# Side-chain recognition in a minibinder against a Polaromonas monooxygenase

The target was antibiotic biosynthesis monooxygenase from Polaromonas sp.

Target sequence: MIVSLKVKSEYLEEFLNSLNEVLDAMRLETTFVNTIACRSPDDPNSFLLFETWLNREHFMTTELKRAYRVPHEERLGYMLLEKRELAFWTPIRGDFSFGNGWMQGTPR

Starting binder sequence: DPRYDLTEEEVKELKALAKEYLEANGGLSITIDFQDPRAQKLIELAQRFAIKHDIGAPHGDSATNIKNTYEYLSQ

Modelled complex:
Amino acid sequence: MIVSLKVKSEYLEEFLNSLNEVLDAMRLETTFVNTIACRSPDDPNSFLLFETWLNREHFMTTELKRAYRVPHEERLGYMLLEKRELAFWTPIRGDFSFGNGWMQGTPR
Amino acid sequence: DPRYDLTEEEVKELKALAKEYLEANGGLSITIDFQDPRAQKLIELAQRFAIKHDIGAPHGDSATNIKNTYEYLSQ
């Protein structure tokens, strides 16, 4: 899932704090995979979240309705320049490097 | 929290799957086919185990959960 947000300049700090509270709660869900939160280098008020979940239907019926999202959703009403955009994409492949590697020096 | 509890069978499966996925790239990286049910199960089991034992990635990275879980189980 991809989330695009445009935040009012006066609310940038409150937005990041509110977002981090939701991210810290949602990463504890058993069906959570990962999140990459991005800020536009050309527009510091624009944010993009790349969220990966194991099951779209479970996310839509259960995760979106979590109580810890409610305060954030309410704050978004006054923090955003425009309504956020959500786009559902099915992930197909991910490659994740460990740097030094789990089996460094022992290729097989 | 019982939602993070794995059975003995689930722990054995987690260890076997984590080993397979880590060894596929020589321990340097992990490649996930997100449409593969085996990969989905590995991710879910590793997430539960990592949270239960407080060994998860700071940013909720499933690949790091898999790596840290396998290292923990291989002690």
């Amino acid at each position: 899932m991809i989330v695009s947000l445009k935040v009012k300049s006066e609310y940038l700090e409150e937005f990041l704090n509110s977002l981090n509270e939701v991210l810290d709660a949602m990463r504890l869900e058993t069906t959570f995979v990962n999140t990459i939160a991005c800020r536009s280098p050309d527009d510091p008020n624009s944010f993009l979240l790349f969220e990966t979940w194991l099951n779209r239907e479970h996310f839509m019926t259960t995760e979106l309705k979590r109580a810890y999202r409610v305060p954030h959703e309410e704050r978004l009403g006054y923090m955003l320049l425009e309504k956020r955009e959500l786009a559902f994409w099915t992930p197909i492949r991910g490659d994740f490097s460990f740097g030094n590697g789990w089996m460094q020096g022992t290729p097989r | 929290d019982p939602r993070y509890d794995l059975t003995e069978e689930e722990v054995k499966e987690l260890k076997a799957l984590a080993k397979e996925y880590l060894e596929a790239n020589g321990g340097l990286s992990i490649t996930i086919d997100f449409q593969d049910p085996r990969a989905q199960k590995l991710i879910e089991l590793a997430q539960r185990f990592a949270i239960k034992h407080d060994i998860g990635a700071p940013h909720g990275d499933s690949a790091t959960n898999i790596k840290n879980t396998y290292e923990y189980l291989s002690q």

Nothing here was measured experimentally; all structures and binding effects are computational predictions.

Trial 1. Variant L28M was predicted to behave as a binder equivalent to the starting design, which remained the baseline. Binder residue 28 lay in a loop and made a backbone-to-backbone hydrogen bond with target F98, whether it was leucine or methionine. Such a bond uses no side-chain atoms, which probably explains the tolerance.

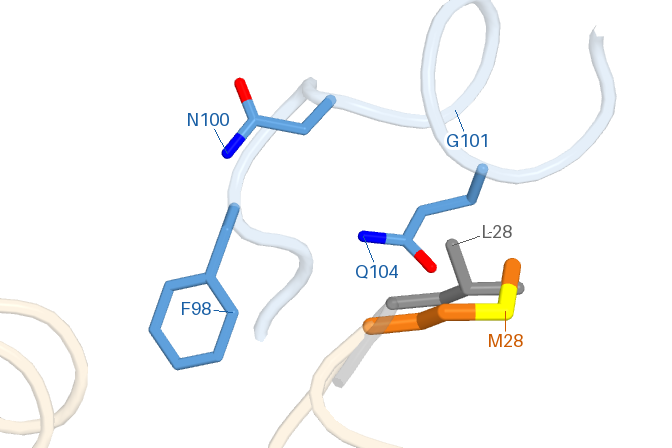
Binder edit L28M near target F98, N100, G101 and Q104, with the old side chain in gray, the new one in orange and target residues in blue. Only one of the repeated predictions is pictured each time, with dashes for its possible hydrogen bonds; the text goes by what most predictions agree on, which may be fewer bonds.

Trial 2. The next edit, E71N, left predicted affinity for the target as it was. Neither glutamate nor asparagine at this position in binder helix 3 kept up a contact with the target, so removing the charge apparently cost nothing. The baseline stood.

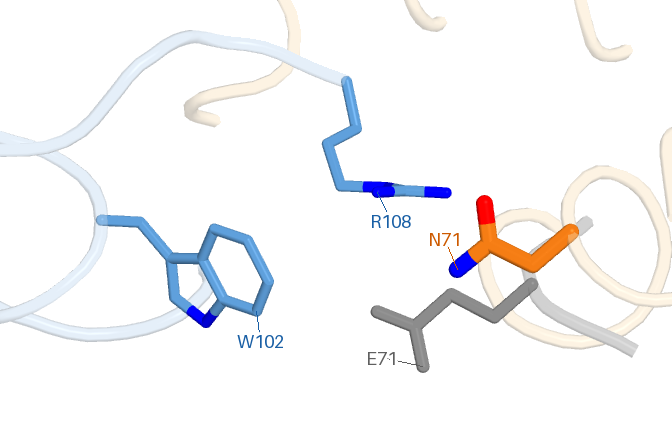
Binder edit E71N, with target W102 and R108.

Trial 3. With R48M introduced, the computed affinity of the binder held steady. In binder helix 2, methionine rested against target T30 as arginine had, and binder E44 also came to touch T30. The contact seemed to need only a long side chain, with or without a positive charge. The edit was not kept.

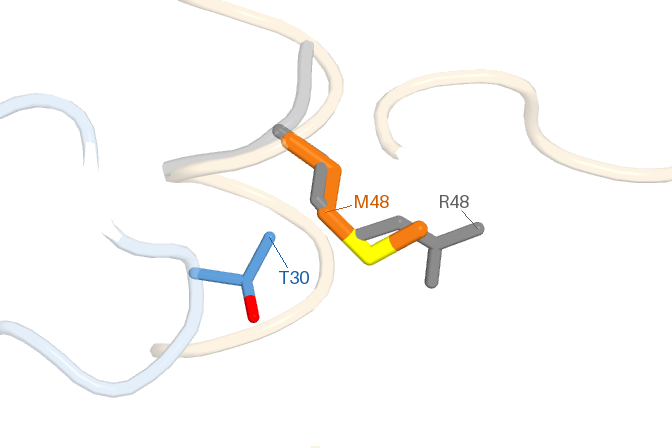
Binder edit R48M, with target T30.

Trial 4. Put simply, G27L/L28E/K67L made the binder stick, in the model, about as tightly as before. Binder loop residue 27 still only grazed target F98, E28 kept the backbone bond to F98, and L67 in helix 3 lay against that residue in place of lysine. Packing was lost between binder F34 and target I92, and between binder A63 and target F98. The edits may have been individually harmless or may have offset one another; none was retained.

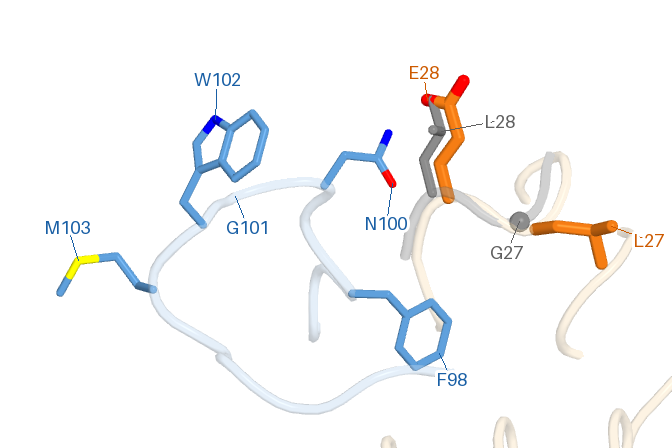
Binder edits L28E and G27L, with target F98, N100, G101, W102 and M103.

Trial 5. In variant Q47N, predicted affinity increased relative to the baseline. Glutamine in binder helix 2 had hydrogen-bonded to the backbone of target R27 and E29. Asparagine, one methylene shorter, bonded instead to the backbone of target T30 and F32 while still leaning on T30. Binder S62 gained a hydrogen bond to the target F32 backbone and binder D61 met target N34, although binder E44 left target L54. The shorter amide probably fitted this target loop better and let the neighboring binder residues settle against the surface. This variant became the baseline.

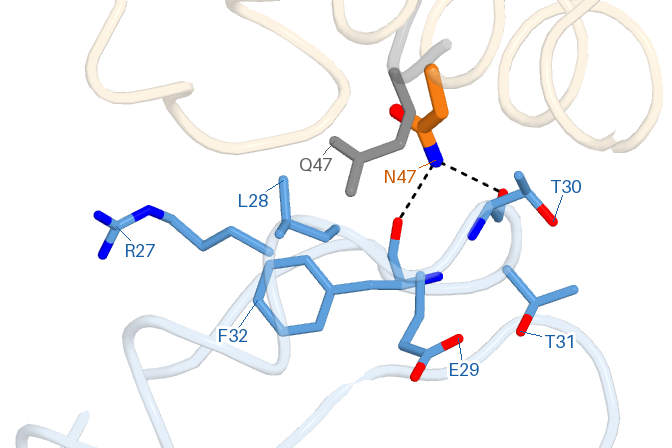
Binder edit Q47N, with the target segment from R27 to F32.

Trial 6. The L28Y/A63G/K67E combination severely compromised predicted affinity and was discarded. Binder Y28 preserved the backbone bond to target F98, and E67 still lay against F98. Binder A63 in helix 3 had nestled against target F96 and F98, whereas glycine hardly reached them; binder F34 gained contact with target G94. Losing a methyl group from an aromatic patch, loosening the helix with glycine and putting an acid beside a phenyl ring were all plausible costs, but the trial did not separate them.

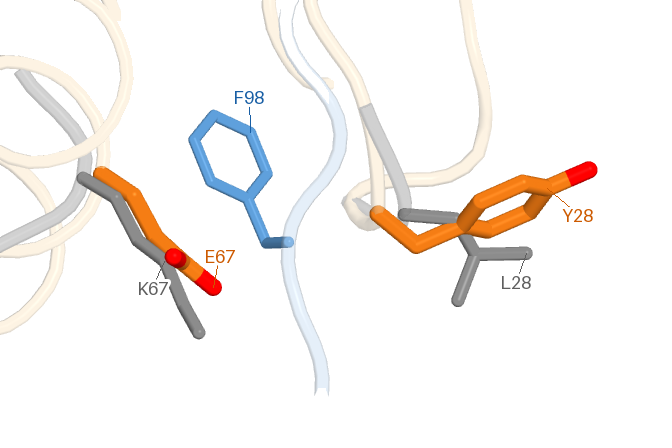
Binder edits L28Y and K67E, with target F98.

Trial 7. Variant I30L behaved in the predictions as a binder on a par with the baseline. This residue in the binder's strand kept its backbone pairing with target F96 and its side-chain contact with target F98. Leucine also touched F96, and binder F34 reached target G94, but the extra contact brought no clear benefit. The baseline was unchanged.

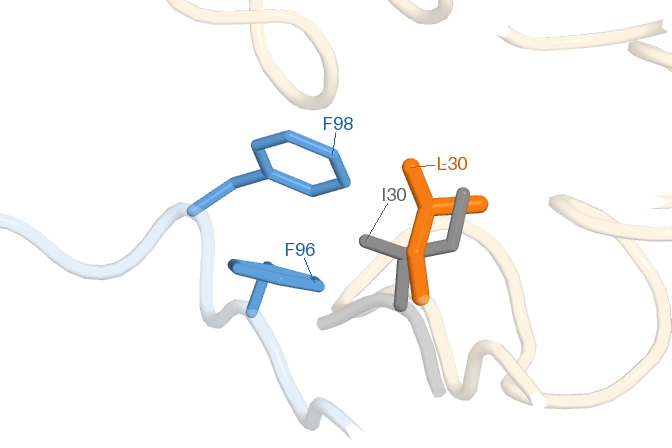
Binder edit I30L, with target F96 and F98.

Trial 8. The set I30L/D61N/T69S left computed affinity essentially where it was. Binder L30 retained the backbone bond to target F96 and the contact with F98, and binder F34 again reached target G94. In a binder loop, N61 met target N34 as aspartate had, suggesting that the charge was dispensable. Position 69 in helix 3 had no lasting target contact before or after. These edits were not carried forward.

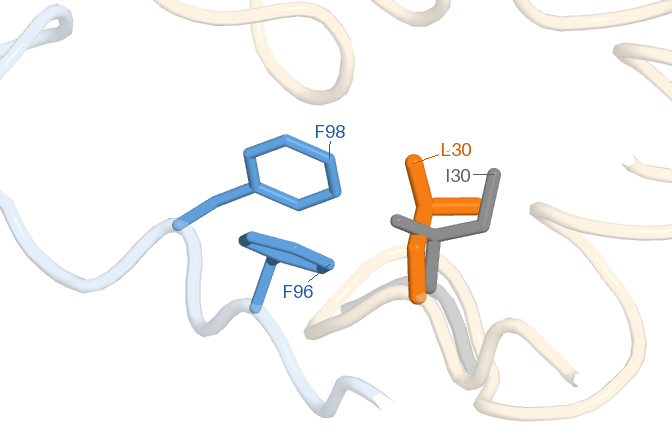
Binder edit I30L, with target F96 and F98.

Trial 9. With I43E introduced, predicted affinity fell sharply. Isoleucine in binder helix 2 had bridged target V33 and L54, both hydrophobic, while glutamate touched only L54. New contacts from binder F34 to target G94 and from binder E44 to target L54 did not compensate. The likely penalty was lost nonpolar packing together with the cost of drawing a carboxylate out of water. The baseline kept I43.

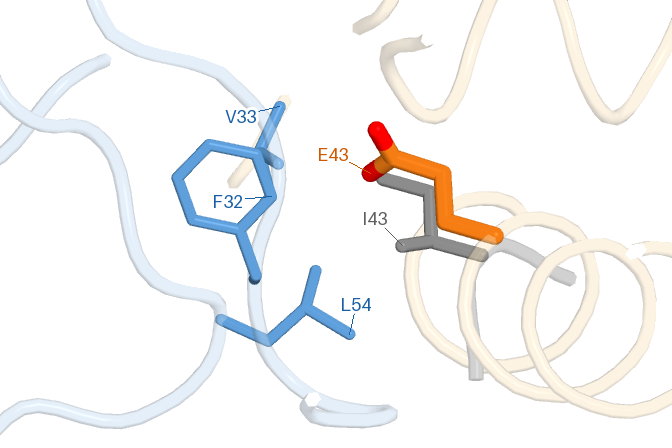
Binder edit I43E, with target F32, V33 and L54.

Trial 10. In short, I30V/F34Y/A63V was expected to make the binder stick far less tightly, and it was set aside. Binder V30 and V63 kept the contacts of their predecessors at target F96 and F98. In the loop following the binder's strand, Y34 occupied the same site as phenylalanine, among target V33, T52, P91, I92, R93 and F96. The only contact lost was between binder I43 and target V33, so the contacts did little to explain so large a drop. A poorly accommodated hydroxyl at 34 or crowding at 63 was possible, but neither was isolated.

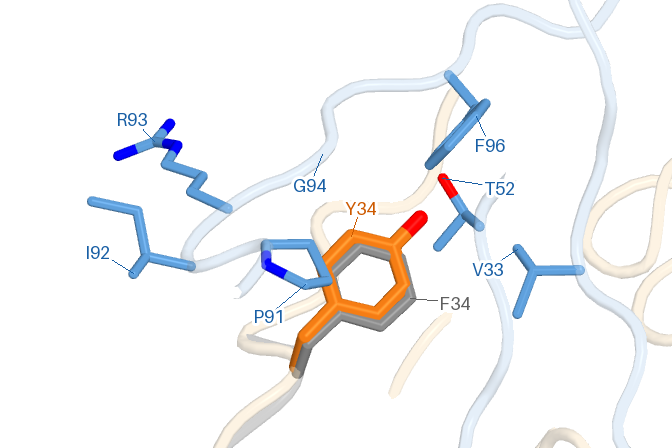
Binder edit F34Y, with target V33, T52, P91, I92, R93, G94 and F96.

Trial 11. For variant G27L/I30L/S62A, computed affinity rose above that of the baseline. Binder L27 only brushed target F98, as glycine had, while L30 lay against both target F96 and F98, and binder F34 gained target G94. At the start of binder helix 3, A62 gave up serine's hydrogen bond to the target F32 backbone but kept both its backbone bond and its packing with target V33. A methyl group may have suited that nonpolar neighbor. I30L alone had been neutral, so the gain presumably involved the other edits or the combination. All three entered the new baseline.

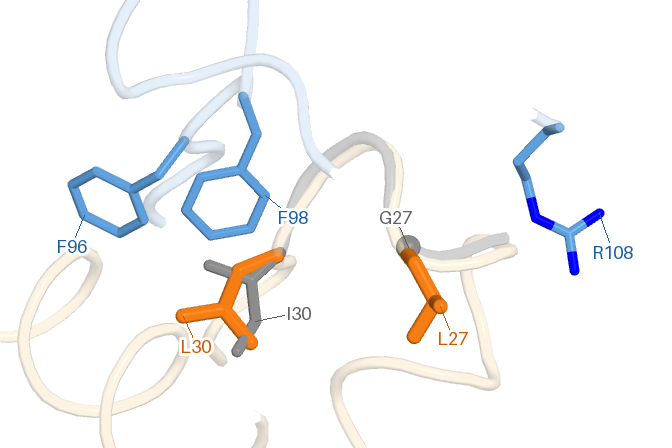
Binder edits I30L and G27L, with target F96, F98 and R108.

Trial 12. The S29T/E44Q/N47L edits greatly reduced predicted affinity and were dropped. T29 in the binder's strand made firmer contact with target S97, Q44 added target L54 to its contact with T30, and binder T31 met target R93. Binder L47 rested against target F32 but could not replace asparagine's hydrogen bonds to the target T30 and F32 backbone. Binder L30, F34 and D61 also lost packing with target F96, I92 and N34, respectively. Loss of the amide at 47 was a reasonable suspect, though not the only one.

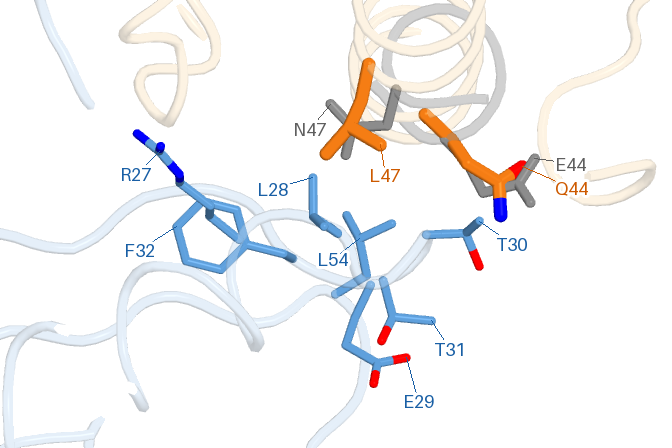
Binder edits N47L and E44Q, with target R27 through F32 and L54.

Trial 13. Variant Q35N/E44R/K67F was modelled as a weaker binder than the baseline, which stayed in place. Binder loop residue 35 remained marginal near target I92, R44 shifted from target T30 to L54, and F67 lay against target F98 as lysine had. Binder F34 gained target L54 but lost G94 and F96, and binder I43 lost target V33. The decline may have reflected this disturbed hydrophobic packing, but it could not be assigned to one edit.

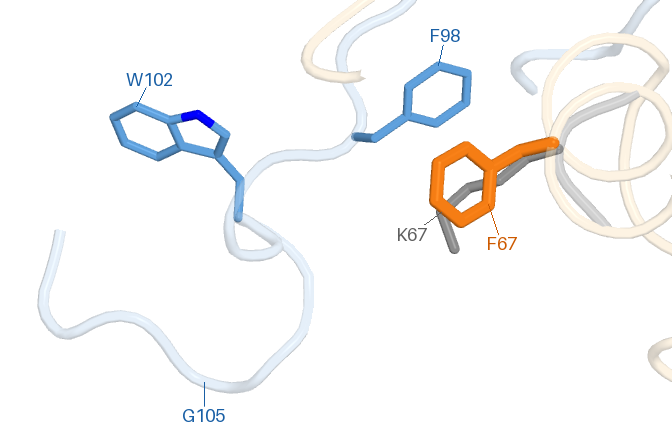
Binder edit K67F, with target F98, W102 and G105.

Trial 14. The single edit N47K weakened predicted affinity markedly. Lysine bonded to the backbone of target R27 and lay along target L28 and T30, abandoning the hydrogen bonds to T30 and F32. Binder L30 also lost its side-chain contact with target F96. A long, charged side chain apparently overshot the backbone groups that the short amide had matched. N47 was retained.

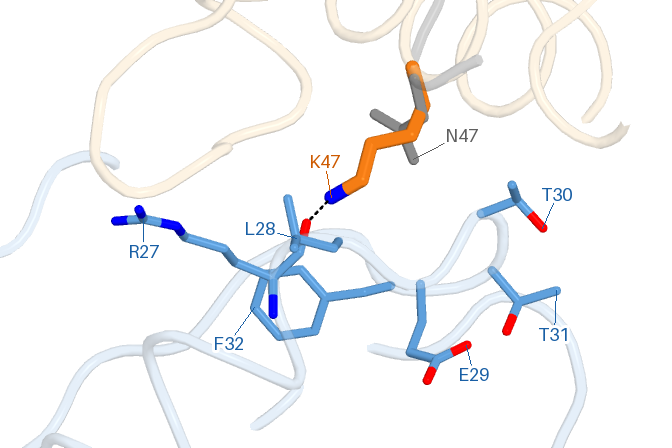
Binder edit N47K, with the target segment from R27 to F32.

Trial 15. With Y4L/I32N/F34Y introduced, computed affinity fell steeply, and the binder could no longer be placed reliably on the target. In the baseline, binder loop residue Y4 had hydrogen-bonded to the target L28 backbone and touched T30. Strand residue I32 had paired with target G94 and lain against F96, and binder F34 had filled its largely nonpolar site. Leucine lacks tyrosine's hydroxyl, and the other edits made hydrophobic positions more polar, so any of them could have contributed. None was kept.

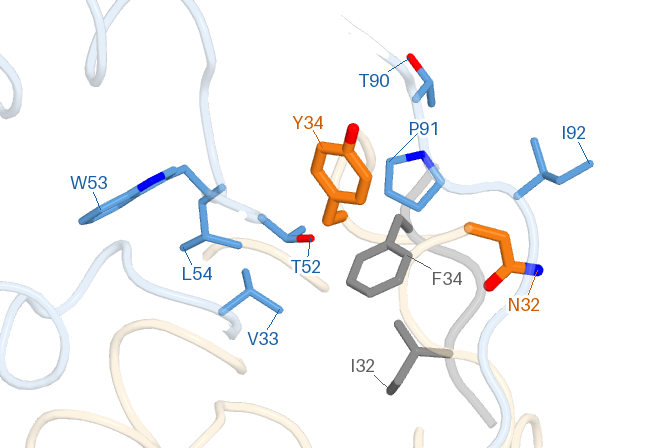
Binder edits F34Y and I32N, with target V33, T52, W53, L54, T90, P91 and I92.

Trial 16. Put plainly, F34A was predicted to make the binder stick much less tightly. No trustworthy bound arrangement emerged. The ring of binder F34 had contacted target V33, T52, P91, I92, R93, G94 and F96, while its backbone bonded to I92. Alanine could in principle make that bond but could not fill the space, which pointed to the ring as an anchor of the interface. The baseline kept F34.

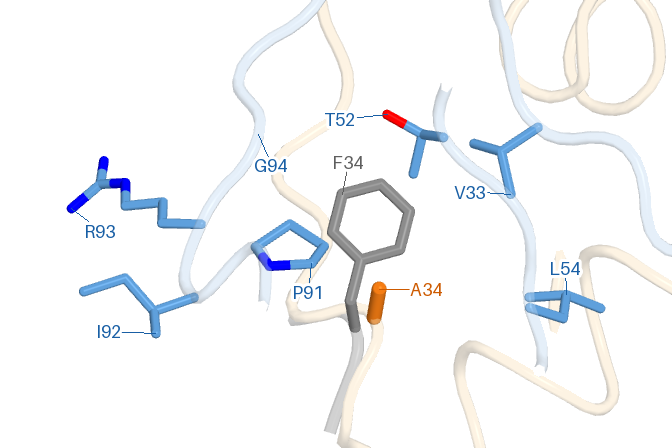
Binder edit F34A, with target V33, T52, L54, P91, I92, R93 and G94.

Trial 17. In variant N47Q, predicted affinity decreased relative to the baseline. Glutamine returned to the backbone of target R27 and E29, giving up the bonds to T30 and F32. Binder E44 regained target L54, but binder L30 lost packing with target F96, and binder H59 lost its backbone hydrogen bond to target R27. This reversal of trial 5 supported the inference that the reach of the amide mattered. The edit was not adopted.

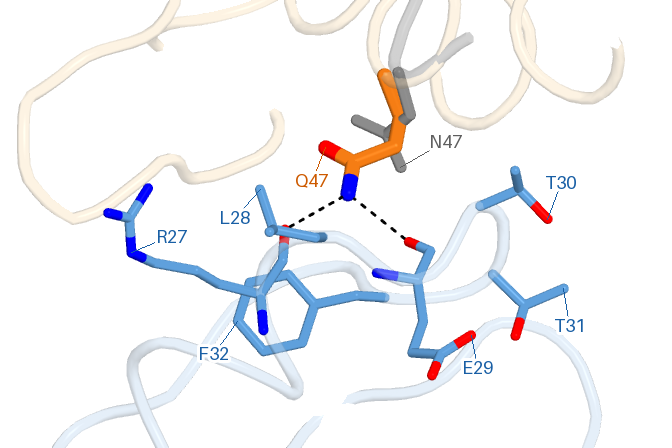
Binder edit N47Q, with the target segment from R27 to F32.

The best design overall was the baseline established in trial 11, carrying G27L/I30L/Q47N/S62A. It was predicted to bind far better than the starting design, with a confidently modelled interface.

Final binder sequence: DPRYDLTEEEVKELKALAKEYLEANGLLSLTIDFQDPRAQKLIELANRFAIKHDIGAPHGDAATNIKNTYEYLSQ

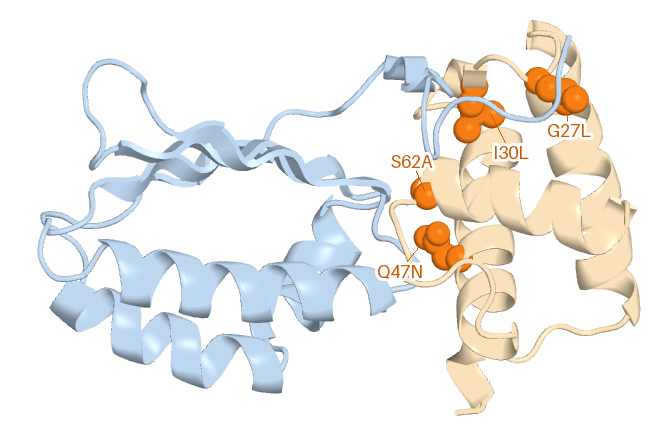
The whole final complex, with the target in pale blue, the binder in pale orange and the side chains that differ from the start as orange spheres.

For this target, the predictions favored a binder that paired its backbone with the target's, through binder residues 28, 30, 32 and 34 opposite target F98, F96, G94 and I92, and that covered the adjoining nonpolar surface. Single edits gave the clearest guidance. Binder position 34 called for phenylalanine's bulky ring in the site around target V33, T52, P91 and F96. Position 43 called for a hydrophobic side chain such as isoleucine across target V33 and L54. Position 47 called for asparagine's short amide at the backbone of target T30 and F32. Position 30 accepted either isoleucine or leucine beside the target's aromatic residues, and positions 28, 48 and 71 tolerated the changes tested singly.

The predictions disfavored alanine at binder position 34, glutamate at 43, and the longer glutamine or lysine at 47. Combined edits gave weaker grounds for favoring leucine at 27, alanine at 62 and 63, tyrosine at 4 and isoleucine at 32, and for avoiding tyrosine at 34 and leucine at 47.